Q: The target is an anti-sigma factor antagonist from Gammaproteobacteria, with this sequence: MPVQVSPMDTKDQSIVVSVSGRFDYSVHKEFRNSYIDVNARSYRVDLSKAEYMDSSALGMLLLLKEHADKSSATINICHPQPMVRKVLEIANFNRFFKIS

The starting binder is this nanobody, numbered sequentially along its chain: EVQLVESGGGLVQPGGSLRLSCAASGFLFFLWVMSWVRQAPGKGLEWIGRIDFNGRTNYNPSLQSLVTISRDNSKNTLYLQMNSLRAEDTATYYCARDLQFRPGSYDYWGQGTTVTVSS

Predicted starting complex, target first:
């Protein structure tokens, strides 16, 4: 299952969207469906098991950010592997997303 | 709201040049891949080219000698320079925000600006 989403945590109204393997166009419907009907205060994107990321995934993260911004929710990109972290940093995503 | 507004179209003679602009607002323009697309009267959509967040361009091979795409992220503006224009370049020109999921994956379009190449 390349995209998994947690139940909403009632303590802080957060969800975790986890991507495994390739974060590219092949997962775009699953990634969108993980959040599109959710109104959370915090969205965490767990990339710890993502081994690859390309420009289509950057677009998917930007669409999530636009969704989160509608309710002033936060987005955190969590635990990207070194190559995925480089893609995010080259794209300047660290200026607009919290990356831990 | 995401808005894309094209301008700079008009009447131009064959062999002439024209620079089109696309003013973007309502989103973080500098992070997005942007494309130019055109539609000649009675014809389908024809992709012209795109420019990524690093300024790298890719063009439709049939048009690459005639067009140059550039962007000014400080002004949230996308540009299309067209040279050596021909009658067949008469079309409505659109800028589009490119999702890069697959060819033709655009989520927002401008209203278009019309270019007429005629003597």
């Amino acid at each position: 299952m390349p995209v998994q989403v947690s139940p909403m945590d009632t303590k802080d109204q957060s969800i975790v969207v986890s991507v495994s393997g390739r974060f590219d166009y092949s997962v775009h419907k699953e990634f969108r469906n993980s959040y599109i009907d959710v109104n959370a205060r915090s969205y965490r994107v767990d990339l710890s098991k993502a081994e690859y990321m390309d420009s289509s995934a950057l677009g998917m993260l930007l669409l999530l950010k636009e969704h989160a911004d509608k309710s002033s929710a936060t987005i955190n990109i969590c635990h990207p592997q070194p190559m995925v972290r480089k893609v995010l940093e080259i794209a300047n995503f660290n200026r607009f997303f919290k990356i831990s | 709201e995401v808005q894309l507004v094209e301008s700079g179209g008009g009447l131009v003679q064959p062999g002439g040049s024209l620079r089109l602009s696309c003013a973007a607002s309502g989103f973080l323009f500098f992070l997005w891949v942007m494309s130019w697309v055109r539609q000649a009267p009675g014809k389908g959509l024809e992709w012209i080219g795109r420019i990524d967040f690093n300024g790298r361009t890719n063009y439709n091979p049939s048009l690459q000698s005639l067009v140059t795409i550039s962007r000014d992220n400080s002004k949230n503006t996308l540009y299309l320079q067209m040279n050596s224009l021909r009658a067949e370049d008469t079309a409505t020109y659109y800028c589009a925000r490119d999702l890069q999921f697959r060819p033709g994956s655009y989520d927002y379009w401008g209203q278009g600006t019309t270019v007429t190449v005629s003597s």

A: Every structure and binding effect described here is computed, and none is measured.

Q: What does Phe101Val, in the binder's CDR3 loop, do?

A: Predicted binding is reduced. The Phe101 ring lies against the target's Tyr25, His28, Met60 and Leu63, whereas the valine variant has no reliably modelled position on the target. Valine is also hydrophobic, but it is probably too short to span that patch. The starting design remains the parent sequence, on which the next edit is made.

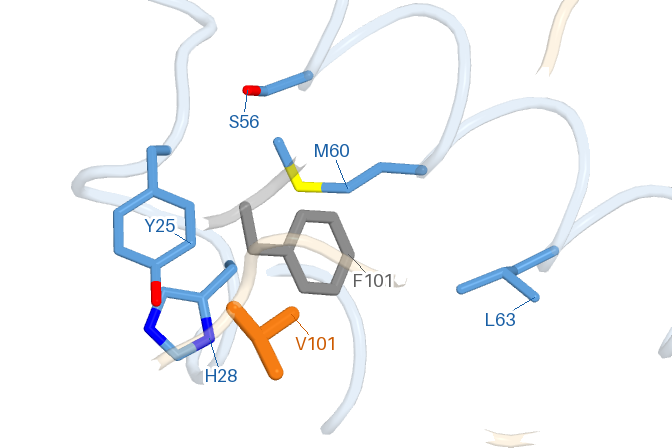
Phe101Val is shown with the old side chain in gray, the new one in orange, and target residues Tyr25, His28, Ser56, Met60 and Leu63 in blue. Here and below, any dashes link polar atoms that lie close in one sampled model; some don't hold up in repeat predictions, and the text doesn't count them.

Q: How about Leu31Pro together with Trp32Phe, in CDR1?

A: The pair is inferior by the score and is dropped. In the parent sequence, Leu31 rests on the target's Leu62, Phe93 and Phe96, and Trp32 on its Leu62 and Leu63. With both edits, the binder's placement becomes uncertain. Shrinking two neighboring side chains may leave this hydrophobic surface poorly covered, though neither edit can be blamed individually.

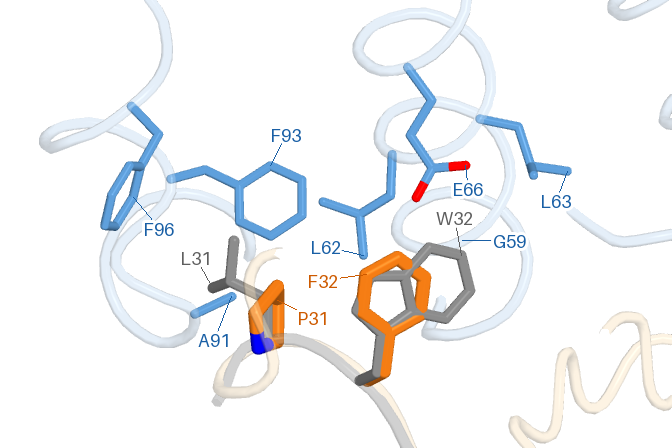
Leu31Pro and Trp32Phe are overlaid on the parent pose near target Leu62, Leu63, Phe93 and Phe96.

Q: What happens with Gln100Asp in CDR3?

A: It is predicted to destabilize the complex, so glutamine stays. Gln100 only grazes the target's Ser55 and Ser56, and the variant yields no dependable bound structure. Such light contacts do not explain the loss, although a charged group may be costly to shield from water here.

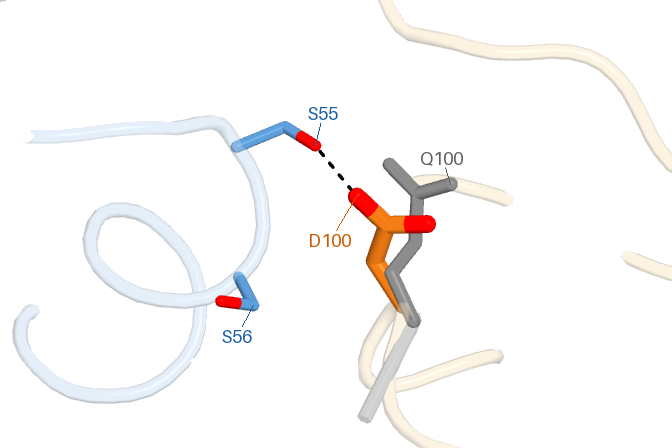
Gln100Asp appears beside target Ser55 and Ser56.

Q: And Leu31Pro combined with Phe53Asn in CDR2?

A: Predicted binding is greatly improved, and this variant becomes the parent sequence. Pro31 still lies against the target's Leu62 and Phe96 but gives up Phe93. Where Phe53 leaned on the target's Leu58 and Ala91, Asn53 makes a hydrogen bond to the Ala91 backbone, a role that suits its small amide.

Other contacts shift too. The binder's Asn54 gains a hydrogen bond to target Asn92, its Phe101 gains packing against target Ser56 and Gly59, and its Leu28 eases off target Lys65. This suggests that the binder settles into a better fit. The gain belongs to the pair, since neither edit is seen alone.

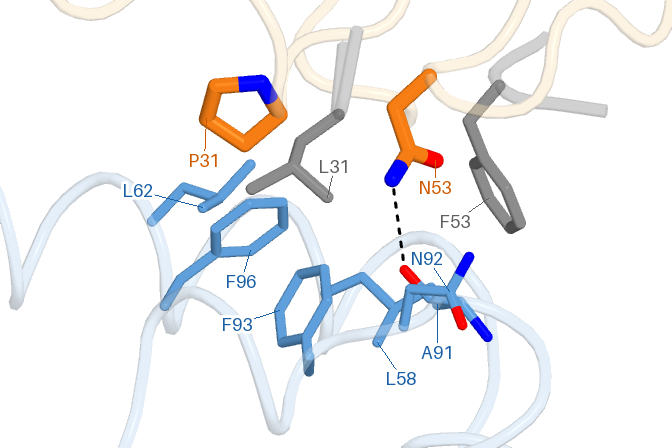
Leu31Pro and Phe53Asn are drawn with target Leu58, Leu62, Ala91, Asn92, Phe93 and Phe96.

Q: What is the effect of Arg97Trp in CDR3?

A: This variant is far inferior by the score and is set aside. Arg97 forms a salt bridge with Glu66 on a target helix. Tryptophan is bulky and neutral, so it cannot replace that charge pairing, which may be why no convincing bound arrangement emerges.

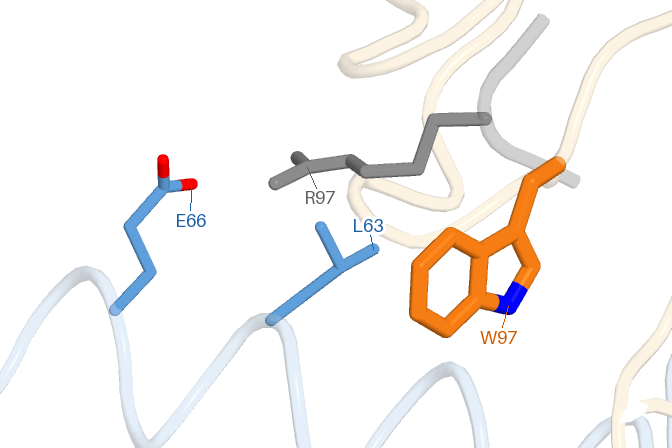
Arg97Trp is shown next to target Leu63 and Glu66.

Q: What about Arg97Asn with Phe101Thr, both in that loop?

A: Together they are predicted to destabilize the complex severely, and neither is kept. The edits remove both the charge that pairs with target Glu66 and the ring that covers target Tyr25, Ser56, Gly59 and Met60. The variant cannot be placed with confidence. Two small polar residues probably fill neither role, but their shares of the loss are unknown.

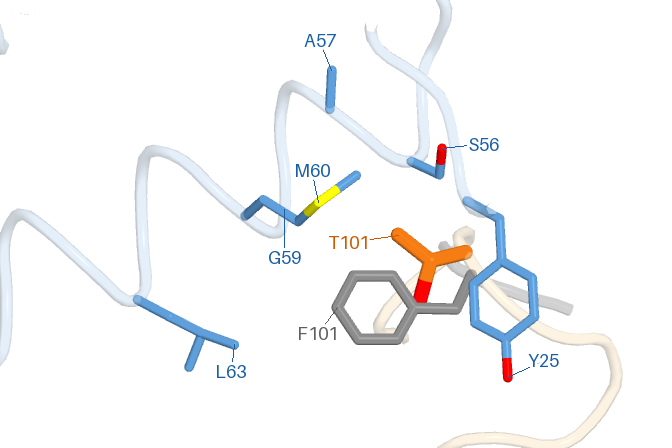
Phe101Thr is overlaid on the parent pose among target Tyr25, Ser56, Gly59, Met60 and Leu63.

Q: How does Asp107Tyr, near the end of CDR3, fare?

A: Predicted binding is sharply reduced, so aspartate is retained. Asp107 merely brushes the target's Leu63, and the tyrosine variant has no trustworthy docked structure. The contacts do not account for so large an effect. Possibly the aspartate helps hold CDR3 in shape.

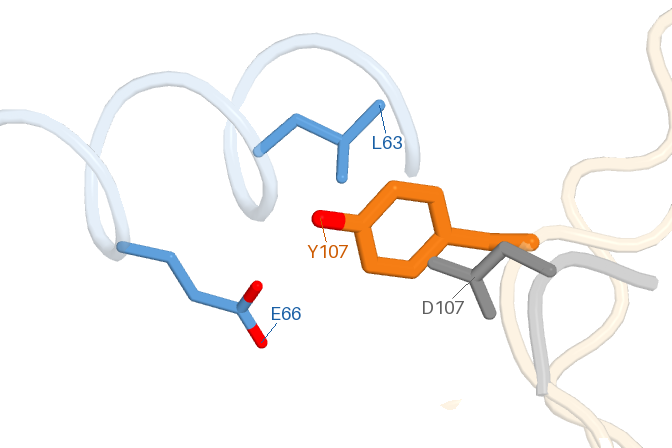
Asp107Tyr appears with target Leu63 and Glu66.

Q: What comes of Leu28Gln in CDR1?

A: It is superior by the score and joins the parent sequence. Leucine and glutamine both make only glancing contact with the target's Lys65, so no new interaction explains the gain. A polar amide may simply be more comfortable than a hydrophobic side chain at the edge of the interface.

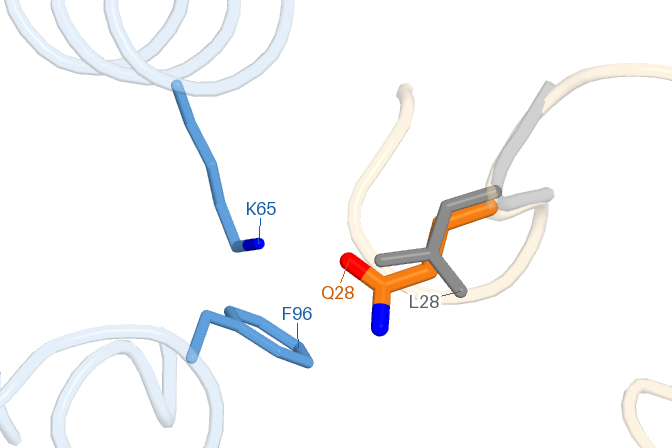
Leu28Gln is drawn alongside target Lys65 and Phe96.

Q: And Pro31Lys in CDR1 plus Asn54Phe in CDR2?

A: By the score, the combination is far inferior, and the parent sequence stands. Pro31 sits against the target's Leu62 and Phe96, while Asn54 hydrogen-bonds to the target's Asn92 and the backbone of its Ile90. How the variant would sit is unclear. Lysine brings charge to a hydrophobic patch, and the phenylalanine side chain cannot make those hydrogen bonds, so either edit or both could be responsible.

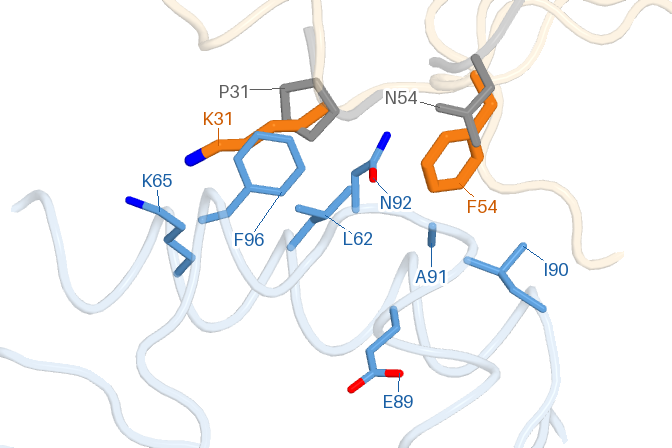
Pro31Lys and Asn54Phe are overlaid on the parent pose near target Leu62, Ile90, Asn92 and Phe96.

Q: What does Pro31Phe do by itself?

A: It is predicted to destabilize the complex strongly and is not carried forward. The compact proline fits against the target's Leu62 and Phe96, but with phenylalanine no clear binding mode is found. Hydrophobic character alone is apparently not enough. The larger ring may crowd the site, or the loop may depend on proline's restricted backbone.

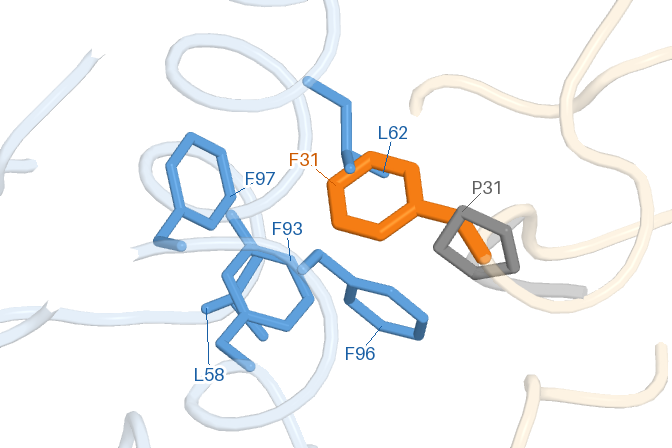
Pro31Phe is superimposed on the parent pose with target Leu58, Leu62, Phe93, Phe96 and Phe97.

Q: And Pro31Arg?

A: Predicted binding is greatly reduced here too, so Pro31 stays. Arginine would put a long, charged side chain where proline meets the target's Leu62 and Phe96, and its own contacts cannot be reliably assigned. Since an aromatic and a charged replacement both lose, proline's small size or rigidity is the likeliest common factor.

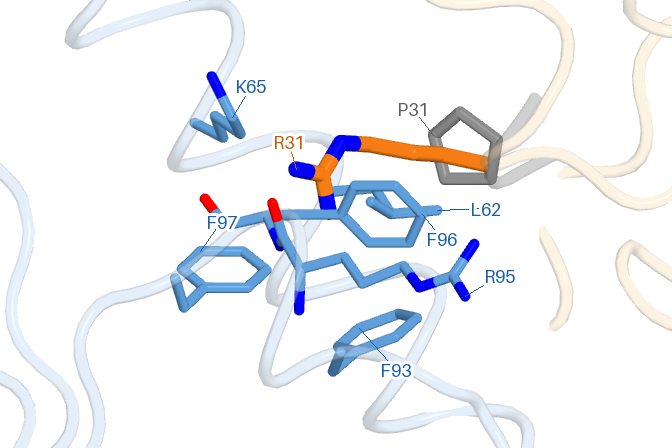
Pro31Arg is laid onto the parent pose near target Leu62, Lys65, Phe93, Arg95 and Phe96.

Q: What about Trp32Lys, one position along?

A: That variant is far inferior by the score and is discarded. The broad ring system of Trp32 lies across the target's Leu62, Leu63 and Glu66. Lysine could in principle pair with that glutamate, yet no well-defined complex results. A thin, charged chain is probably a poor cover for the two leucines.

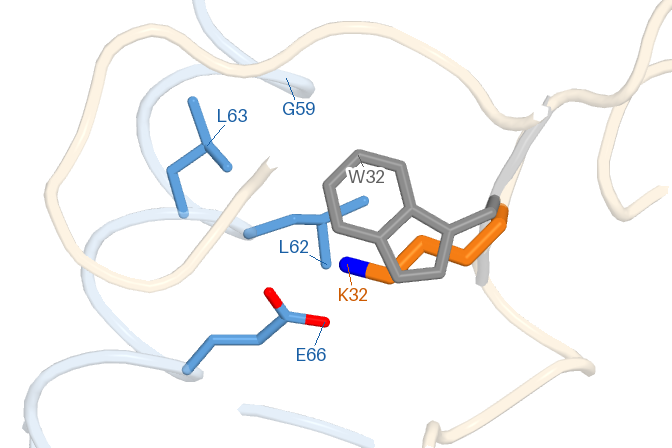
Trp32Lys is overlaid on the parent pose beside target Gly59, Leu62, Leu63 and Glu66.

Q: How does Gln100Lys in CDR3 turn out?

A: Predicted binding is much reduced, and the edit is dropped. In the current parent sequence Gln100 rests against the target's Ser55, whereas Lys100 only skims Ser55 and Ser56. The binder's Phe101 also loses its contact with target Gly59, although its Phe30 gains one with target Arg95. Given the earlier loss with aspartate, this position seems to prefer a neutral side chain to either charge.

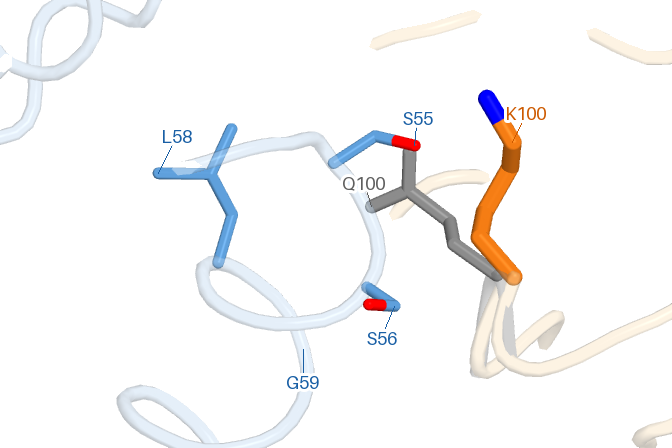
Gln100Lys is shown with target Ser55, Ser56, Leu58 and Gly59.

Q: What follows from Gln28Ser and Trp32Phe together in CDR1?

A: They are predicted to destabilize the complex, so neither is adopted. Ser28 has no consistent target contact, where Gln28 lightly touched Lys65. Phe32 keeps the tryptophan's contacts with target Leu62 and Glu66 but no longer reaches Leu63. The smaller ring is a plausible cause, but Trp32Phe has only appeared alongside another edit, so its effect is not isolated.

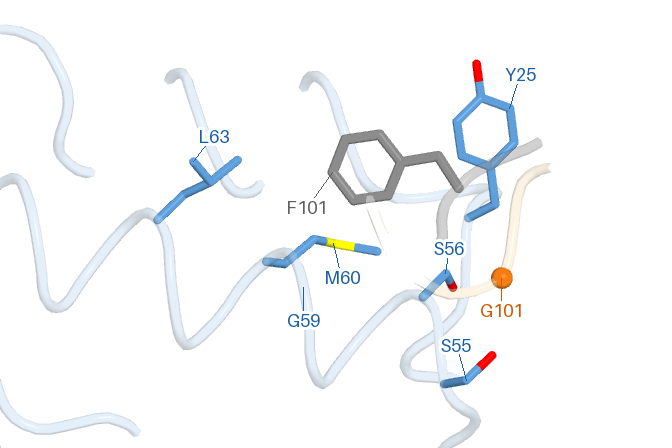
Phe101Gly is overlaid on the parent pose.

Q: Taking these in their proper order, Phe101Gly in CDR3 comes just before that pair, on the same parent sequence. What does it do?

A: It is far inferior by the score, so Phe101 stays. Glycine removes the whole side chain that lies against the target's Tyr25, Ser56, Gly59 and Met60, and the binder is left without a dependable placement. As with valine, the missing ring probably leaves that patch unfilled. The Gln28Ser and Trp32Phe pair, which keeps an aromatic ring at position 32, costs less.

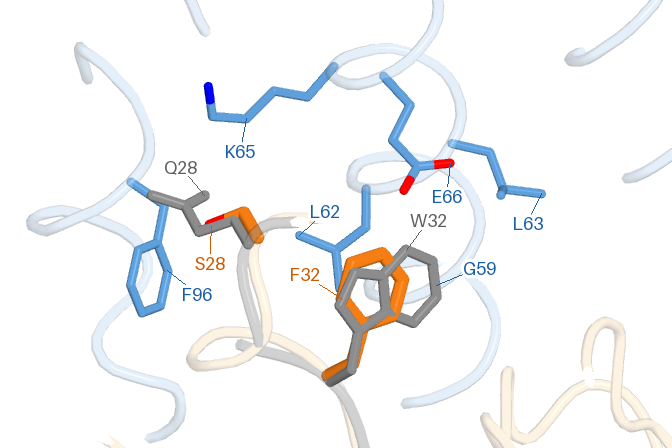
Gln28Ser and Trp32Phe are drawn with target Leu62, Leu63, Lys65 and Glu66.

Q: What does Phe30Glu in CDR1 do?

A: It is predicted to stabilize the complex and enters the parent sequence. Phe30 leans on the target's Phe96. Glu30 keeps that contact and adds a salt bridge to the target's Arg95. Glutamate seems to suit this mixed surface because its carbon stem can lie against the ring while its charged tip meets the arginine.

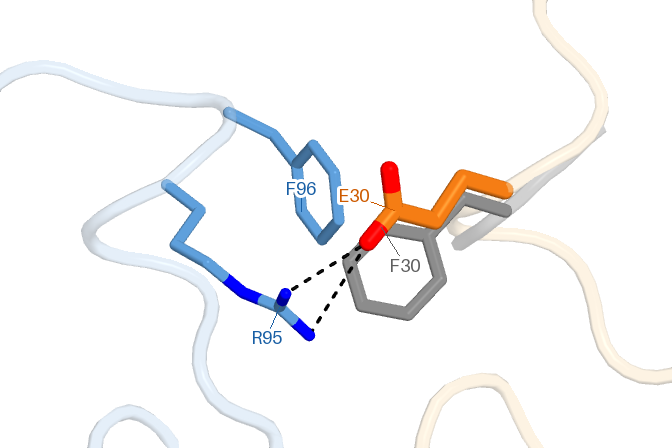
Phe30Glu appears beside target Arg95 and Phe96.

Q: And Phe27Arg, in the same loop?

A: Predicted binding is reduced, so phenylalanine is kept. Phe27 hardly meets the target's Glu66, while Arg27 lies against the target's Lys70. Bringing two positive charges together may be unfavorable, or the phenylalanine may support the shape of CDR1.

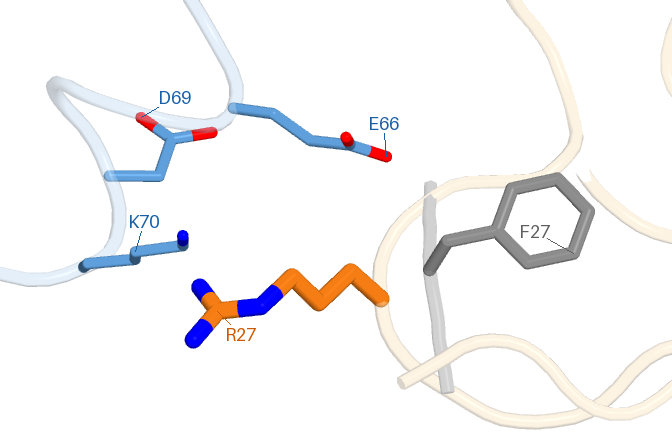
Phe27Arg is shown with target Glu66, Asp69 and Lys70.

Q: Which design is best overall?

A: The one carrying Leu28Gln, Phe30Glu, Leu31Pro and Phe53Asn. It is far superior to the start by the score, and its interface is modelled with confidence. Its sequence is: EVQLVESGGGLVQPGGSLRLSCAASGFQFEPWVMSWVRQAPGKGLEWIGRIDNNGRTNYNPSLQSLVTISRDNSKNTLYLQMNSLRAEDTATYYCARDLQFRPGSYDYWGQGTTVTVSS

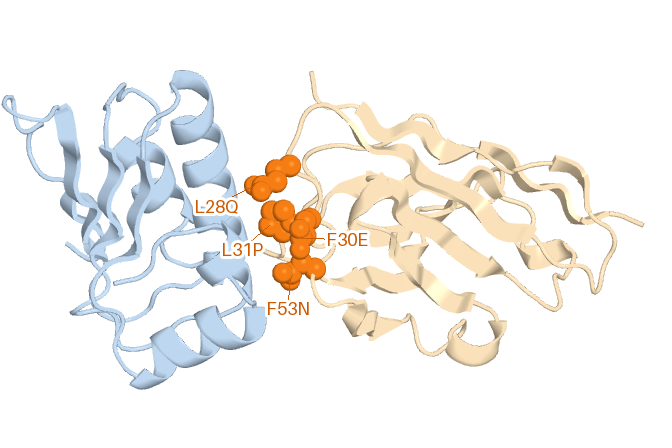
The final complex is shown with the target in pale blue, the binder in pale orange, and the side chains that differ from the start as orange spheres.

Q: What does this target want from a binder?

A: The predictions favor a hydrophobic center with polar contacts around it. Large aromatics appear to carry the center: the binder's Trp32 covers target Leu62 and Leu63, and its Phe101 covers target Tyr25, Ser56, Gly59, Met60 and Leu63. A compact Pro31 fits against target Leu62 and Phe96, while the binder's Leu99 and Arg102 add packing against target Leu63 and Tyr25, respectively.

Around these, they favor complementary charges, with binder Arg97 facing target Glu66 and binder Glu30 facing target Arg95. Small amides at binder positions 53 and 54 supply hydrogen bonds to the target's stretch from Ile90 to Asn92, and neutral glutamine suits binder positions 28 and 100.

In the binder, the predictions argue against shrinking the central aromatics, putting bulk at position 31, or introducing charge at position 100 or a positive charge at 27 or 32. They also favor keeping Arg97 and Asp107, even though the aspartate scarcely meets the target.